# Editing an antibody Fv against a DprA winged helix domain

The target is a DprA winged helix domain-containing protein: MLKHEDMTTSAACVLETVPLHDWASVSDISTLTGLSAPRCQLLLTQFCLAGLMESRDGDTFFKRCP

The starting Fv, each chain numbered sequentially: VH: QVQLQQPGTELVNPGASLKMSCKTSGYTFRFNFMHWVKQTPGQGLEWIGAIFTYNSVASYSQKFKGKATLTTDTSSSTAYMQLSSLTSEDSAVYYCARVNDDGEYYWGQGTSVTVSS VL: QIVLTQSPSSLAVSVGEKVTLSCKSSQSLSFENGKNNLLAWYQQKSGRSPKLLLHWGSTRASGVPDRFTGSGSGTDFTLTISSVKAEDLAVYYCQQARQAPLTFGGGTKLEIK

Computed backbone of the complex, before any changes:
């Protein structure tokens, strides 16, 4: 069976949760979204690779790109 | 079943451009990240870049900026990579790979590119 | 970028032997005090694409046999095959997902005597 929801809900949740005006840690995003920290880290890294977020301190903190 | 289909072999002339496909099935193409990887005997596995299939925003490793261009076609669930100004150093196997929420990568079978002479 | 160094570059063993493969990272791959290690191991058989064996340093991917185990944290990681089978003939790669650009180790070629 096709998995329509592979990343749709989790990805949207993380994208909407990461701030525009301040930096958030993976732990912050995990707490706010209810997703596990490893899943948050993966999504955040992927969003950075796609140019939708930026990171600092070796992918420790994240901020959404305007 | 997740499947990423790539053409098996491409023979191309130096200086030409090549656009290769990665046709997907068995998962939701939209809202996914597609990665591209180059493999050579001397350089091993090298990450080329990734594209978020929803908005077609792509990011590239520095080595491949200007060489590779990543695009998508959501209506056909297909990701593309174009290589420009081909030289013999571009002869390699090129993989597409998609990652799921659990961090598992699903790889295509690879496209073997040979740039003649 | 993060450099992954694998050792040995190749080895040959008999069926049933235990094998230990090393992957060393130029920077820590640990998250949350070593609990989450952003390192994966892949098996690649000749003519095939890489197949994920382990992610998060030690978590087996679906369908991967129990004889494949991962250990280590920080900068030092190990893939262990507890009792090698003939079908384990392959090159094994480690890959980090801690920061872009994603990078791979040079691989360890495992041959079966």
């Amino acid at each position: 069976m096709l998995k329509h929801e592979d990343m749709t809900t989790s990805a949207a949740c993380v994208l909407e949760t990461v701030p525009l005006h301040d930096w958030a840690s993976v732990s912050d995003i995990s707490t706010l979204t209810g997703l596990s920290a490893p899943r948050c880290q993966l999504l955040l890294t992927q969003f950075c690779l796609a140019g939708l977020m930026e990171s600092r301190d070796g992918d420790t903190f994240f901020k959404r790109c305007p | 079943q997740v499947q990423l289909q790539q053409p098996g072999t491409e023979l191309v002339n130096p200086g030409a451009s090549l656009k290769m496909s990665c046709k997907t099935s068995g998962y939701t193409f939209r809202f996914n990240f597609m990665h591209w990887v180059k493999q050579t005997p001397g350089q091993g596995l090298e990450w080329i870049g990734a594209i978020f299939t929803y908005n077609s925003v792509a990011s590239y490793s520095q080595k491949f900026k200007g060489k590779a261009t990543l695009t998508t076609d959501t209506s056909s669930s297909t990701a593309y990579m174009q290589l420009s100004s081909l030289t013999s150093e571009d002869s390699a196997v090129y993989y597409c790979a998609r990652v799921n929420d659990d961090g598992e990568y699903y790889w295509g079978q690879g496209t073997s590119v040979t740039v003649s002479s | 970028q993060i450099v992954l160094t694998q050792s040995p570059s190749s080895l040959a063993v008999s069926v049933g032997e235990k094998v230990t493969l090393s992957c060393k990272s130029s920077q820590s791959l640990s998250f949350e005090n070593g609990k989450n290690n952003l390192l994966a191991w892949y098996q690649q058989k000749s003519g095939r694409s890489p197949k994920l064996l382990l992610h998060w340093g030690s978590t087996r991917a679906s369908g991967v046999p129990d004889r494949f185990t991962g250990s280590g944290s920080g900068t030092d990681f190990t893939l262990t095959i507890s009792s090698v089978k003939a079908e384990d003939l392959a090159v094994y790669y480690c890959q980090q997902a801690r920061q872009a650009p994603l990078t791979f180790g040079g691989g360890t070629k495992l041959e079966i005597k």

Every structure and binding outcome here is a computed prediction, not a measurement.

## Round 1: heavy-chain Phe31 to Leu, Phe33 to Ile, Ala58 to Leu

Q: The parent, our best design so far, has no reliable pose to show contacts. Would these CDR-H1 and CDR-H2 edits compromise its hold?

A: Yes, the predicted hold weakens. No pose emerges to explain why, and the parent stays.

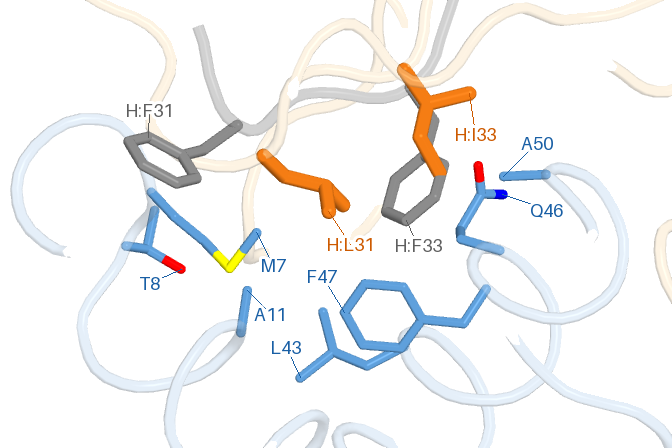
Heavy-chain Phe31 to Leu and Phe33 to Ile (old gray, new orange) near target Met7 and Phe47 (blue). Only one of the repeated predictions is pictured each time, with dashes for its possible hydrogen bonds; the text follows the consensus of the predictions, so the two can differ.

## Round 2: heavy-chain Thr28 to Arg; light-chain Phe31 to Tyr, Trp56 to Ile

Q: Contacts are unknown at these CDR-H1, CDR-L1 and CDR-L2 positions. Does binding tighten or loosen?

A: Seemingly neither, as modelled. The pose remains uncertain, and the edits are dropped.

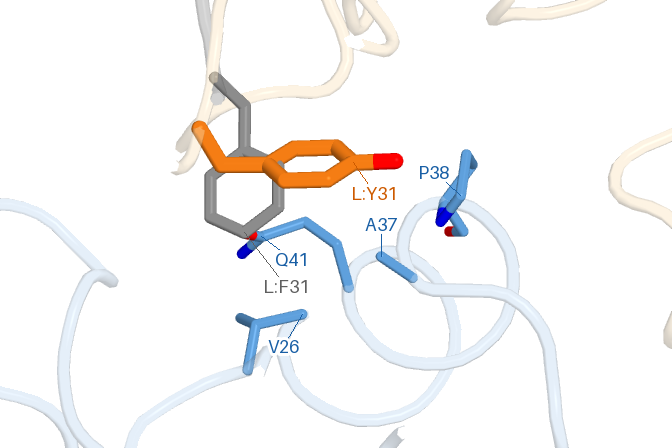
Light-chain Phe31 to Tyr near target Ala37, Pro38 and Gln41.

## Round 3: heavy-chain Gly103 to Ala

Q: This CDR-H3 glycine has no known partner. Should adding a methyl group worry us?

A: No, predicted binding is about the same, still without a clear pose. The parent stays.

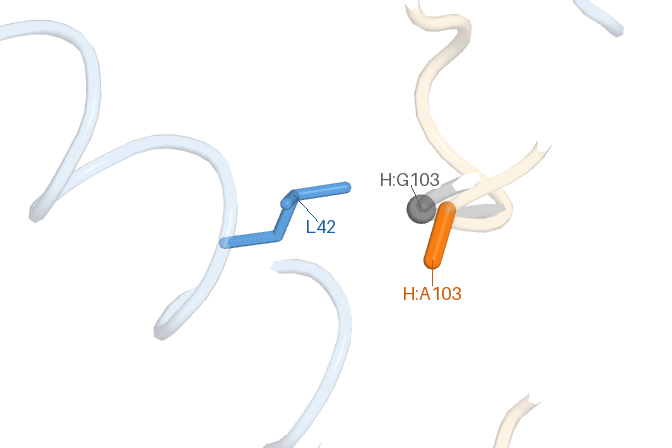
Heavy-chain Gly103 to Ala near target Leu42.

## Round 4: heavy-chain His35 to Leu, Phe52 to Glu, Val57 to His

Q: With no contacts to guide us in CDR-H1 and CDR-H2, is binding up, down or flat?

A: Down, the prediction says, with no dependable pose to supply a reason. We keep the parent.

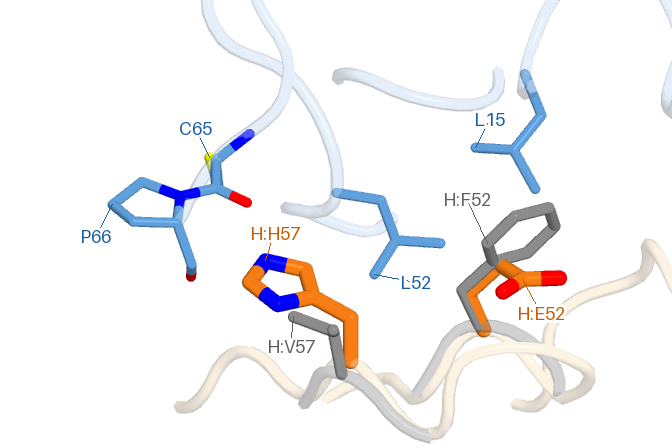
Heavy-chain Phe52 to Glu and Val57 to His near target Leu15 and Leu52, with the parent overlaid on the new pose.

## Round 5: heavy-chain Thr28 to Leu, Phe33 to Gln, Val99 to Asn

Q: These CDR-H1 and CDR-H3 residues also lack known partners. Is the result a stronger or weaker binder?

A: Weaker, as computed. The unresolved pose leaves this unexplained, and the parent stays.

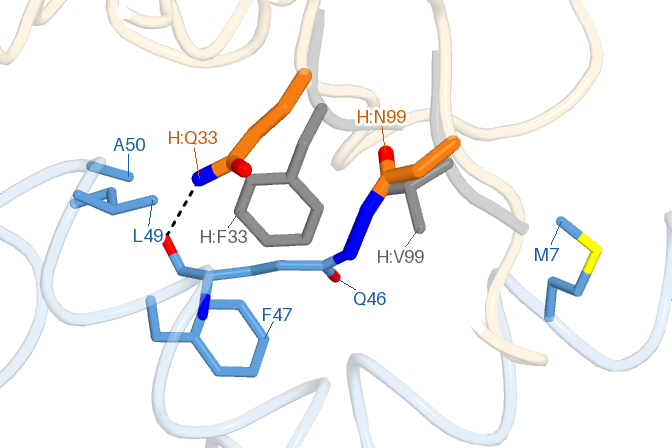
Heavy-chain Phe33 to Gln and Val99 to Asn near target Met7, Gln46 and Phe47.

## Round 6: light-chain Phe31 to Leu

Q: This CDR-L1 ring has no established contacts. What does replacing it do to the interaction?

A: It tightens the predicted interaction, giving a new parent. A credible pose appears, with the leucine against target Ala37, Pro38 and Gln41. Since neither phenylalanine nor tyrosine gives such a pose, this helical patch may prefer a smaller, branched hydrophobe.

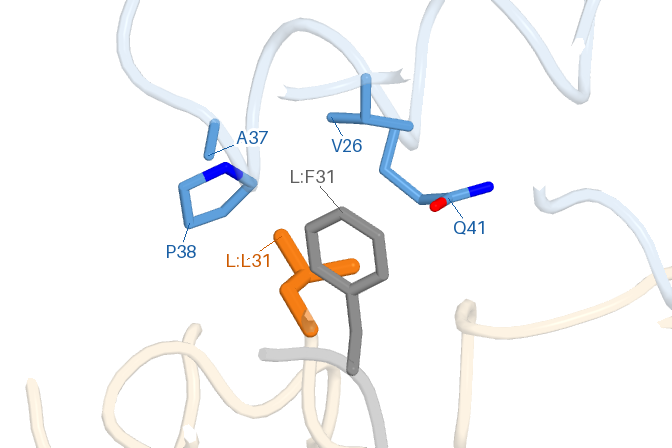
Light-chain Phe31 to Leu near target Ala37, Pro38 and Gln41.

## Round 7: heavy-chain Thr28 to Ala, Phe31 to Asp; light-chain Ala97 to Leu

Q: In CDR-H1, Thr28 has no lasting contact and Phe31 rests on target Leu2, Asp6 and Met7. CDR-L3 Ala97 grazes target Gln41. Would these edits compromise the hold?

A: Yes, the predicted hold falls sharply and the pose becomes unreliable, so the parent stays. Aspartate may repel target Asp6, though no edit is isolated.

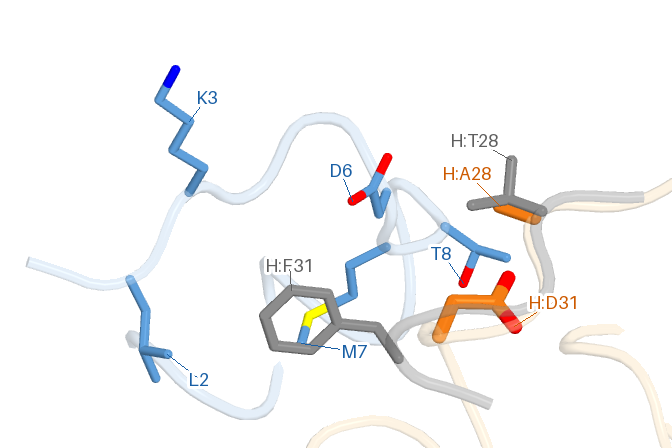
Heavy-chain Phe31 to Asp and Thr28 to Ala near target Leu2, Asp6 and Met7, overlaid on the parent's pose.

## Round 8: heavy-chain Asp101 to Glu, Glu104 to Leu; light-chain Asn36 to Asp

Q: In CDR-H3, Asp101 hydrogen-bonds to target Thr8 and salt-bridges target Arg39, while Glu104 has no consistent partner. CDR-L1 Asn36 touches target Pro38. Does binding tighten or loosen?

A: It tightens in the prediction, and this becomes the parent. Heavy-chain Glu101 keeps the salt bridge and hydrogen-bonds to target Ser10, while the other two positions gain no contacts. Light-chain Asp36 may suit the positive charge around target Arg39, but this round cannot divide the credit.

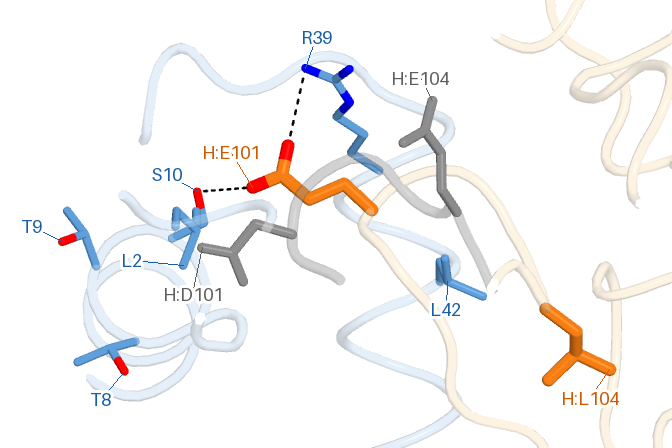
Heavy-chain Asp101 to Glu and Glu104 to Leu near target Ser10 and Arg39.

## Round 9: light-chain Asp36 to Asn

Q: This CDR-L1 aspartate lies against target Pro38. Should reverting it worry us?

A: Yes, binding is predicted to worsen, so aspartate stays. Asparagine still meets target Pro38, but light-chain Leu31 loses that contact and light-chain Glu32 leaves target Thr60. The two side chains are similar in shape, suggesting that charge matters.

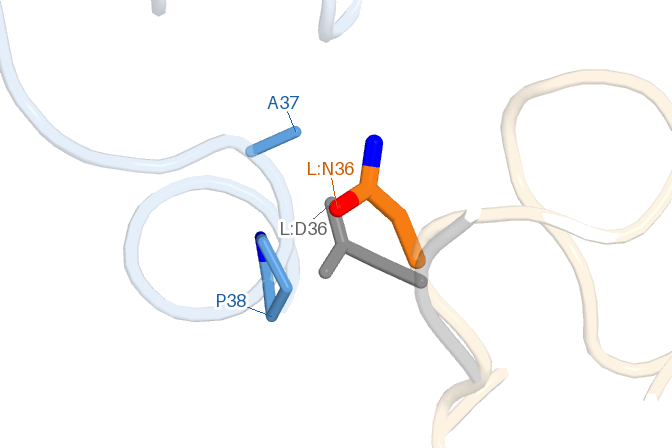
Light-chain Asp36 to Asn near target Ala37 and Pro38.

## Round 10: heavy-chain Phe33 to Tyr, Arg98 to Tyr; light-chain Asp36 to Gln

Q: CDR-H1 Phe33 nestles against target Met7, Gln46 and Phe47, CDR-H3 Arg98 has no regular partner, and CDR-L1 Asp36 meets target Pro38. Up, down or flat?

A: Far down, as predicted, with no trustworthy pose. The parent stays. Losing the aspartate's charge plausibly contributes, though either tyrosine could too.

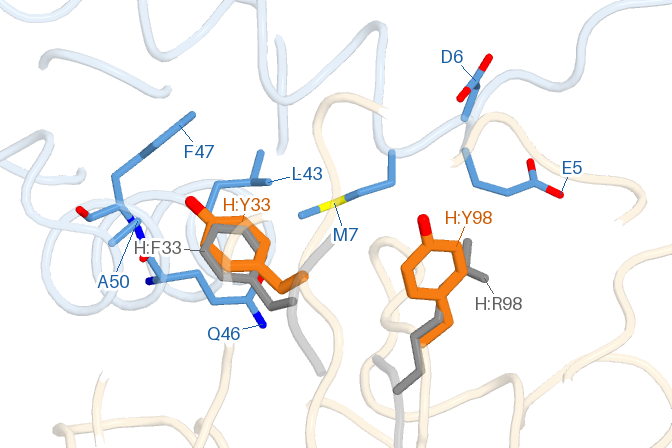
Heavy-chain Phe33 to Tyr and Arg98 to Tyr near target Met7, Gln46 and Phe47.

## Round 11: light-chain Gln99 to Arg

Q: This CDR-L3 glutamine lies along target Gly58 and Asp59. Does arginine make a stronger or weaker binder?

A: Neither; predicted binding is comparable, and the parent stays. Arginine keeps those contacts and hydrogen-bonds to the target's Gly58 backbone, a gain perhaps offset by restraining a long side chain.

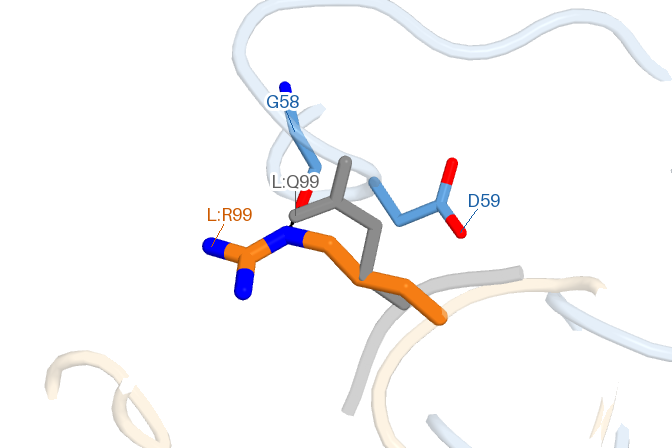
Light-chain Gln99 to Arg near target Gly58 and Asp59.

## Round 12: heavy-chain Asn32 to Phe, Ser59 to Asp; light-chain Leu38 to Trp

Q: CDR-H1 Asn32 brushes target Met7, CDR-H2 Ser59 hydrogen-bonds to the target's Leu49 backbone, and CDR-L1 Leu38 sits against target Pro38 and Gln41. What happens to the interaction?

A: It loosens greatly in the prediction, leaving no clear pose, and we keep the parent. Tryptophan may crowd the target helix, although the edits cannot be separated.

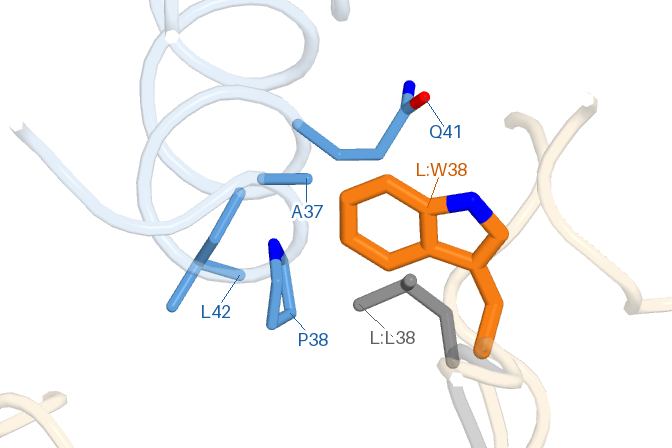
Light-chain Leu38 to Trp near target Pro38 and Gln41, overlaid on the parent's pose.

## Round 13: heavy-chain Leu104 to Glu; light-chain Glu32 to Asp, Gln99 to Arg

Q: CDR-H3 Leu104 has no stable contact, CDR-L1 Glu32 touches target Thr60, and CDR-L3 Gln99 meets target Gly58 and Asp59. Would these edits compromise the hold?

A: Yes, the modelled hold weakens, and the parent stays. The shorter aspartate only skims target Ser25, Ser27 and Thr60, while arginine again bonds to target Gly58. Arginine alone is neutral, so suspicion falls on the other two edits.

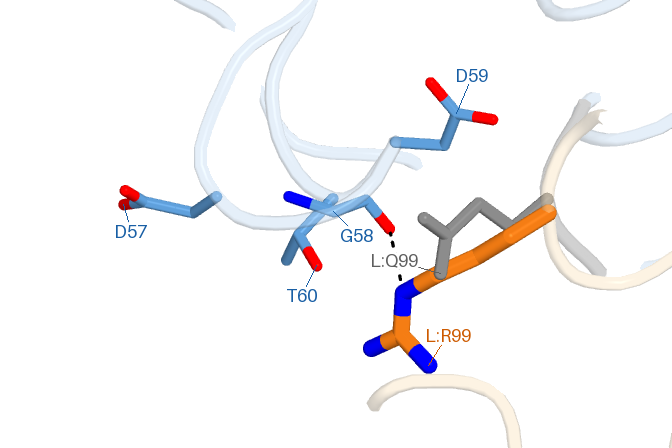
Light-chain Gln99 to Arg near target Gly58, Asp59 and Thr60.

## Round 14: heavy-chain Val99 to Ser; light-chain Leu38 to Phe, Arg98 to Thr

Q: CDR-H3 Val99 contacts target Met7 and Gln46, and CDR-L1 Leu38 contacts target Pro38 and Gln41. CDR-L3 Arg98 hydrogen-bonds to target Gln41, Gly58, Asp59 and Thr60. Tightened or loosened?

A: Greatly loosened, by the look of the prediction, so the parent stays. Serine bonds to target Gln46, and phenylalanine covers target Ala37, Pro38 and Gln41 as light-chain Leu31 loses them. Threonine keeps only the backbone bond to target Gln41. The losses probably outweigh the new contacts.

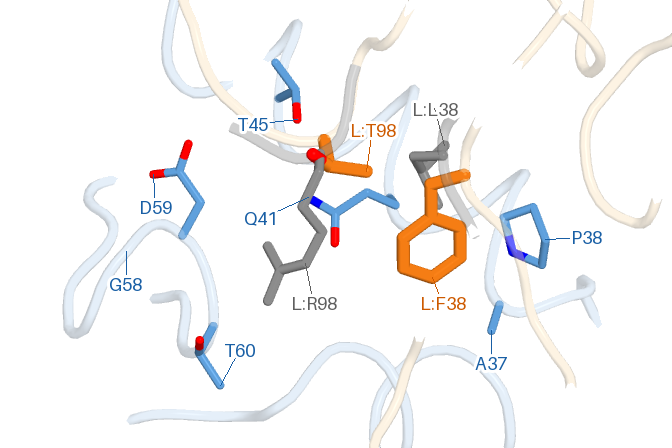
Light-chain Arg98 to Thr and Leu38 to Phe near target Pro38, Gln41 and Thr60.

## Round 15: light-chain Leu38 to Asn

Q: This CDR-L1 leucine leans on target Pro38 and Gln41. Should the edit worry us?

A: Yes, binding is predicted to worsen, and leucine stays. Asparagine hardly reaches target Gln41, the pose moves, and heavy-chain His35 loses its hydrogen bond to target Gln46. Hydrophobic contact here seems to steady the wider interface.

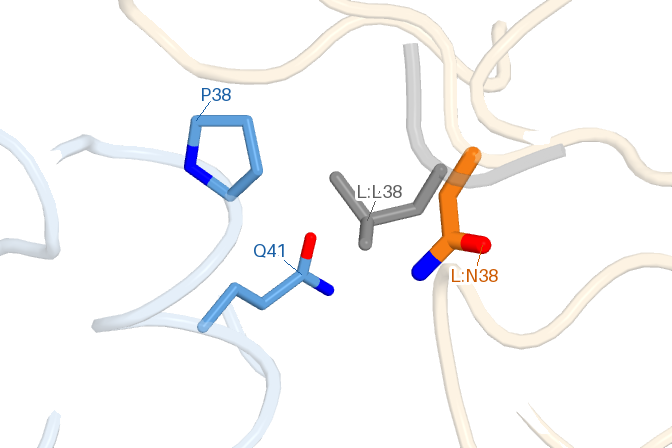
Light-chain Leu38 to Asn near target Pro38 and Gln41.

## Round 16: heavy-chain Asn55 to Ala, Ser59 to Arg; light-chain Glu32 to Lys

Q: CDR-H2 Asn55 and Ser59 hydrogen-bond to the target backbone at Ala50 and Leu49, respectively. CDR-L1 Glu32 meets target Thr60. Stronger or weaker?

A: Much weaker, as computed, with no settled pose. The parent stays. Disrupting those backbone bonds is a plausible cause, as is the charge reversal.

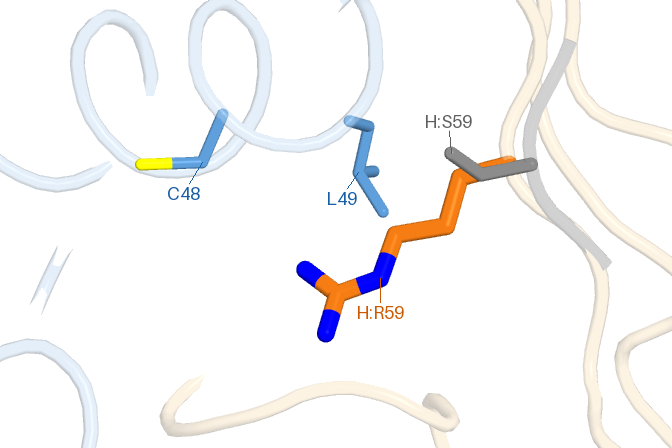
Heavy-chain Ser59 to Arg near target Cys48 and Leu49, overlaid on the parent's pose.

## Round 17: heavy-chain Tyr27 to His, Ser59 to Tyr; light-chain Leu38 to Val

Q: CDR-H1 Tyr27 touches target His4 and Glu5, CDR-H2 Ser59 bonds to target Leu49, and CDR-L1 Leu38 meets target Pro38 and Gln41. What happens to the interaction?

A: It is predicted to loosen sharply, and the pose becomes uncertain. The parent stays. Tyrosine may be too bulky or valine too short, but neither is tested alone.

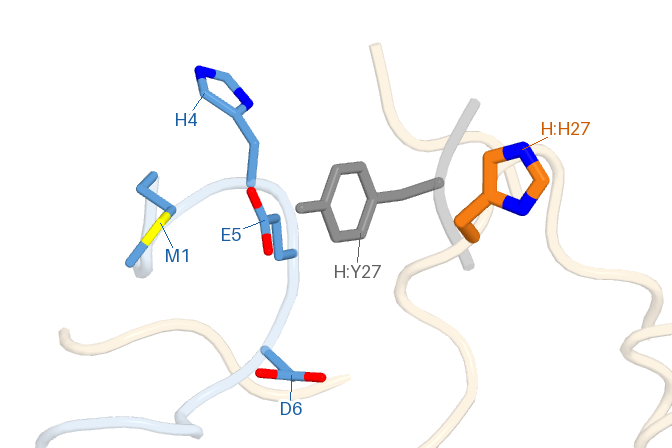
Heavy-chain Tyr27 to His near target His4 and Glu5, overlaid on the parent's pose.

## Round 18: heavy-chain Gly103 to Ala

Q: This CDR-H3 glycine grazes target Leu42. Would alanine compromise the hold?

A: No, the predicted hold tightens greatly, making this the parent. Alanine also just grazes target Leu42, so contacts do not explain the gain. It may stiffen the loop in a way that helps only once the interface is established, which would fit its neutral result in round 3.

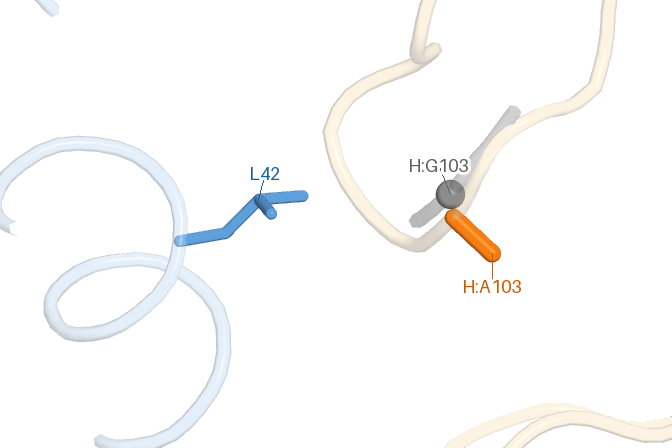
Heavy-chain Gly103 to Ala near target Leu42.

## What this target wants from a binder

The round 18 design is the best overall, predicted to bind far better than the start. It carries light-chain Phe31 to Leu and Asn36 to Asp, plus heavy-chain Asp101 to Glu, Gly103 to Ala and Glu104 to Leu.

Its sequence: VH: QVQLQQPGTELVNPGASLKMSCKTSGYTFRFNFMHWVKQTPGQGLEWIGAIFTYNSVASYSQKFKGKATLTTDTSSSTAYMQLSSLTSEDSAVYYCARVNEDALYYWGQGTSVTVSS VL: QIVLTQSPSSLAVSVGEKVTLSCKSSQSLSLENGKDNLLAWYQQKSGRSPKLLLHWGSTRASGVPDRFTGSGSGTDFTLTISSVKAEDLAVYYCQQARQAPLTFGGGTKLEIK

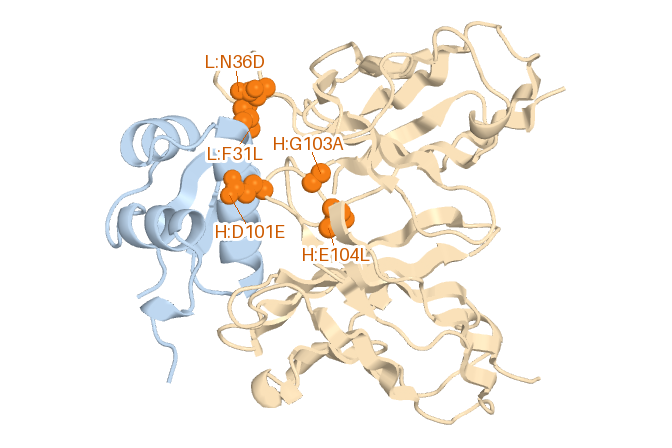
The final complex, target pale blue and binder pale orange, with side chains changed from the start as orange spheres.

The predictions favor medium-sized aliphatic side chains, light-chain Leu31 and Leu38, against target Pro38 and Gln41. They also favor acids nearby: light-chain Asp36, and heavy-chain Glu101 and Asp102, the latter two salt-bridging target Arg39. In this setting, alanine is preferred to glycine at heavy-chain 103.

Elsewhere, the heavy-chain aromatics Phe33 and Phe52 meet target Phe47, while polar heavy-chain His35, Asn55 and Ser59 hydrogen-bond to the target helix spanning Gln46 to Ala50. Light-chain Arg98 bonds to the target from Gly58 to Thr60. The case for keeping these is less direct, since they change only alongside other residues.

The predictions argue against asparagine at light-chain 36 or 38 and, more tentatively, against rings at light-chain 31 or 38, an acid at heavy-chain 31, and bulk or charge at heavy-chain 59.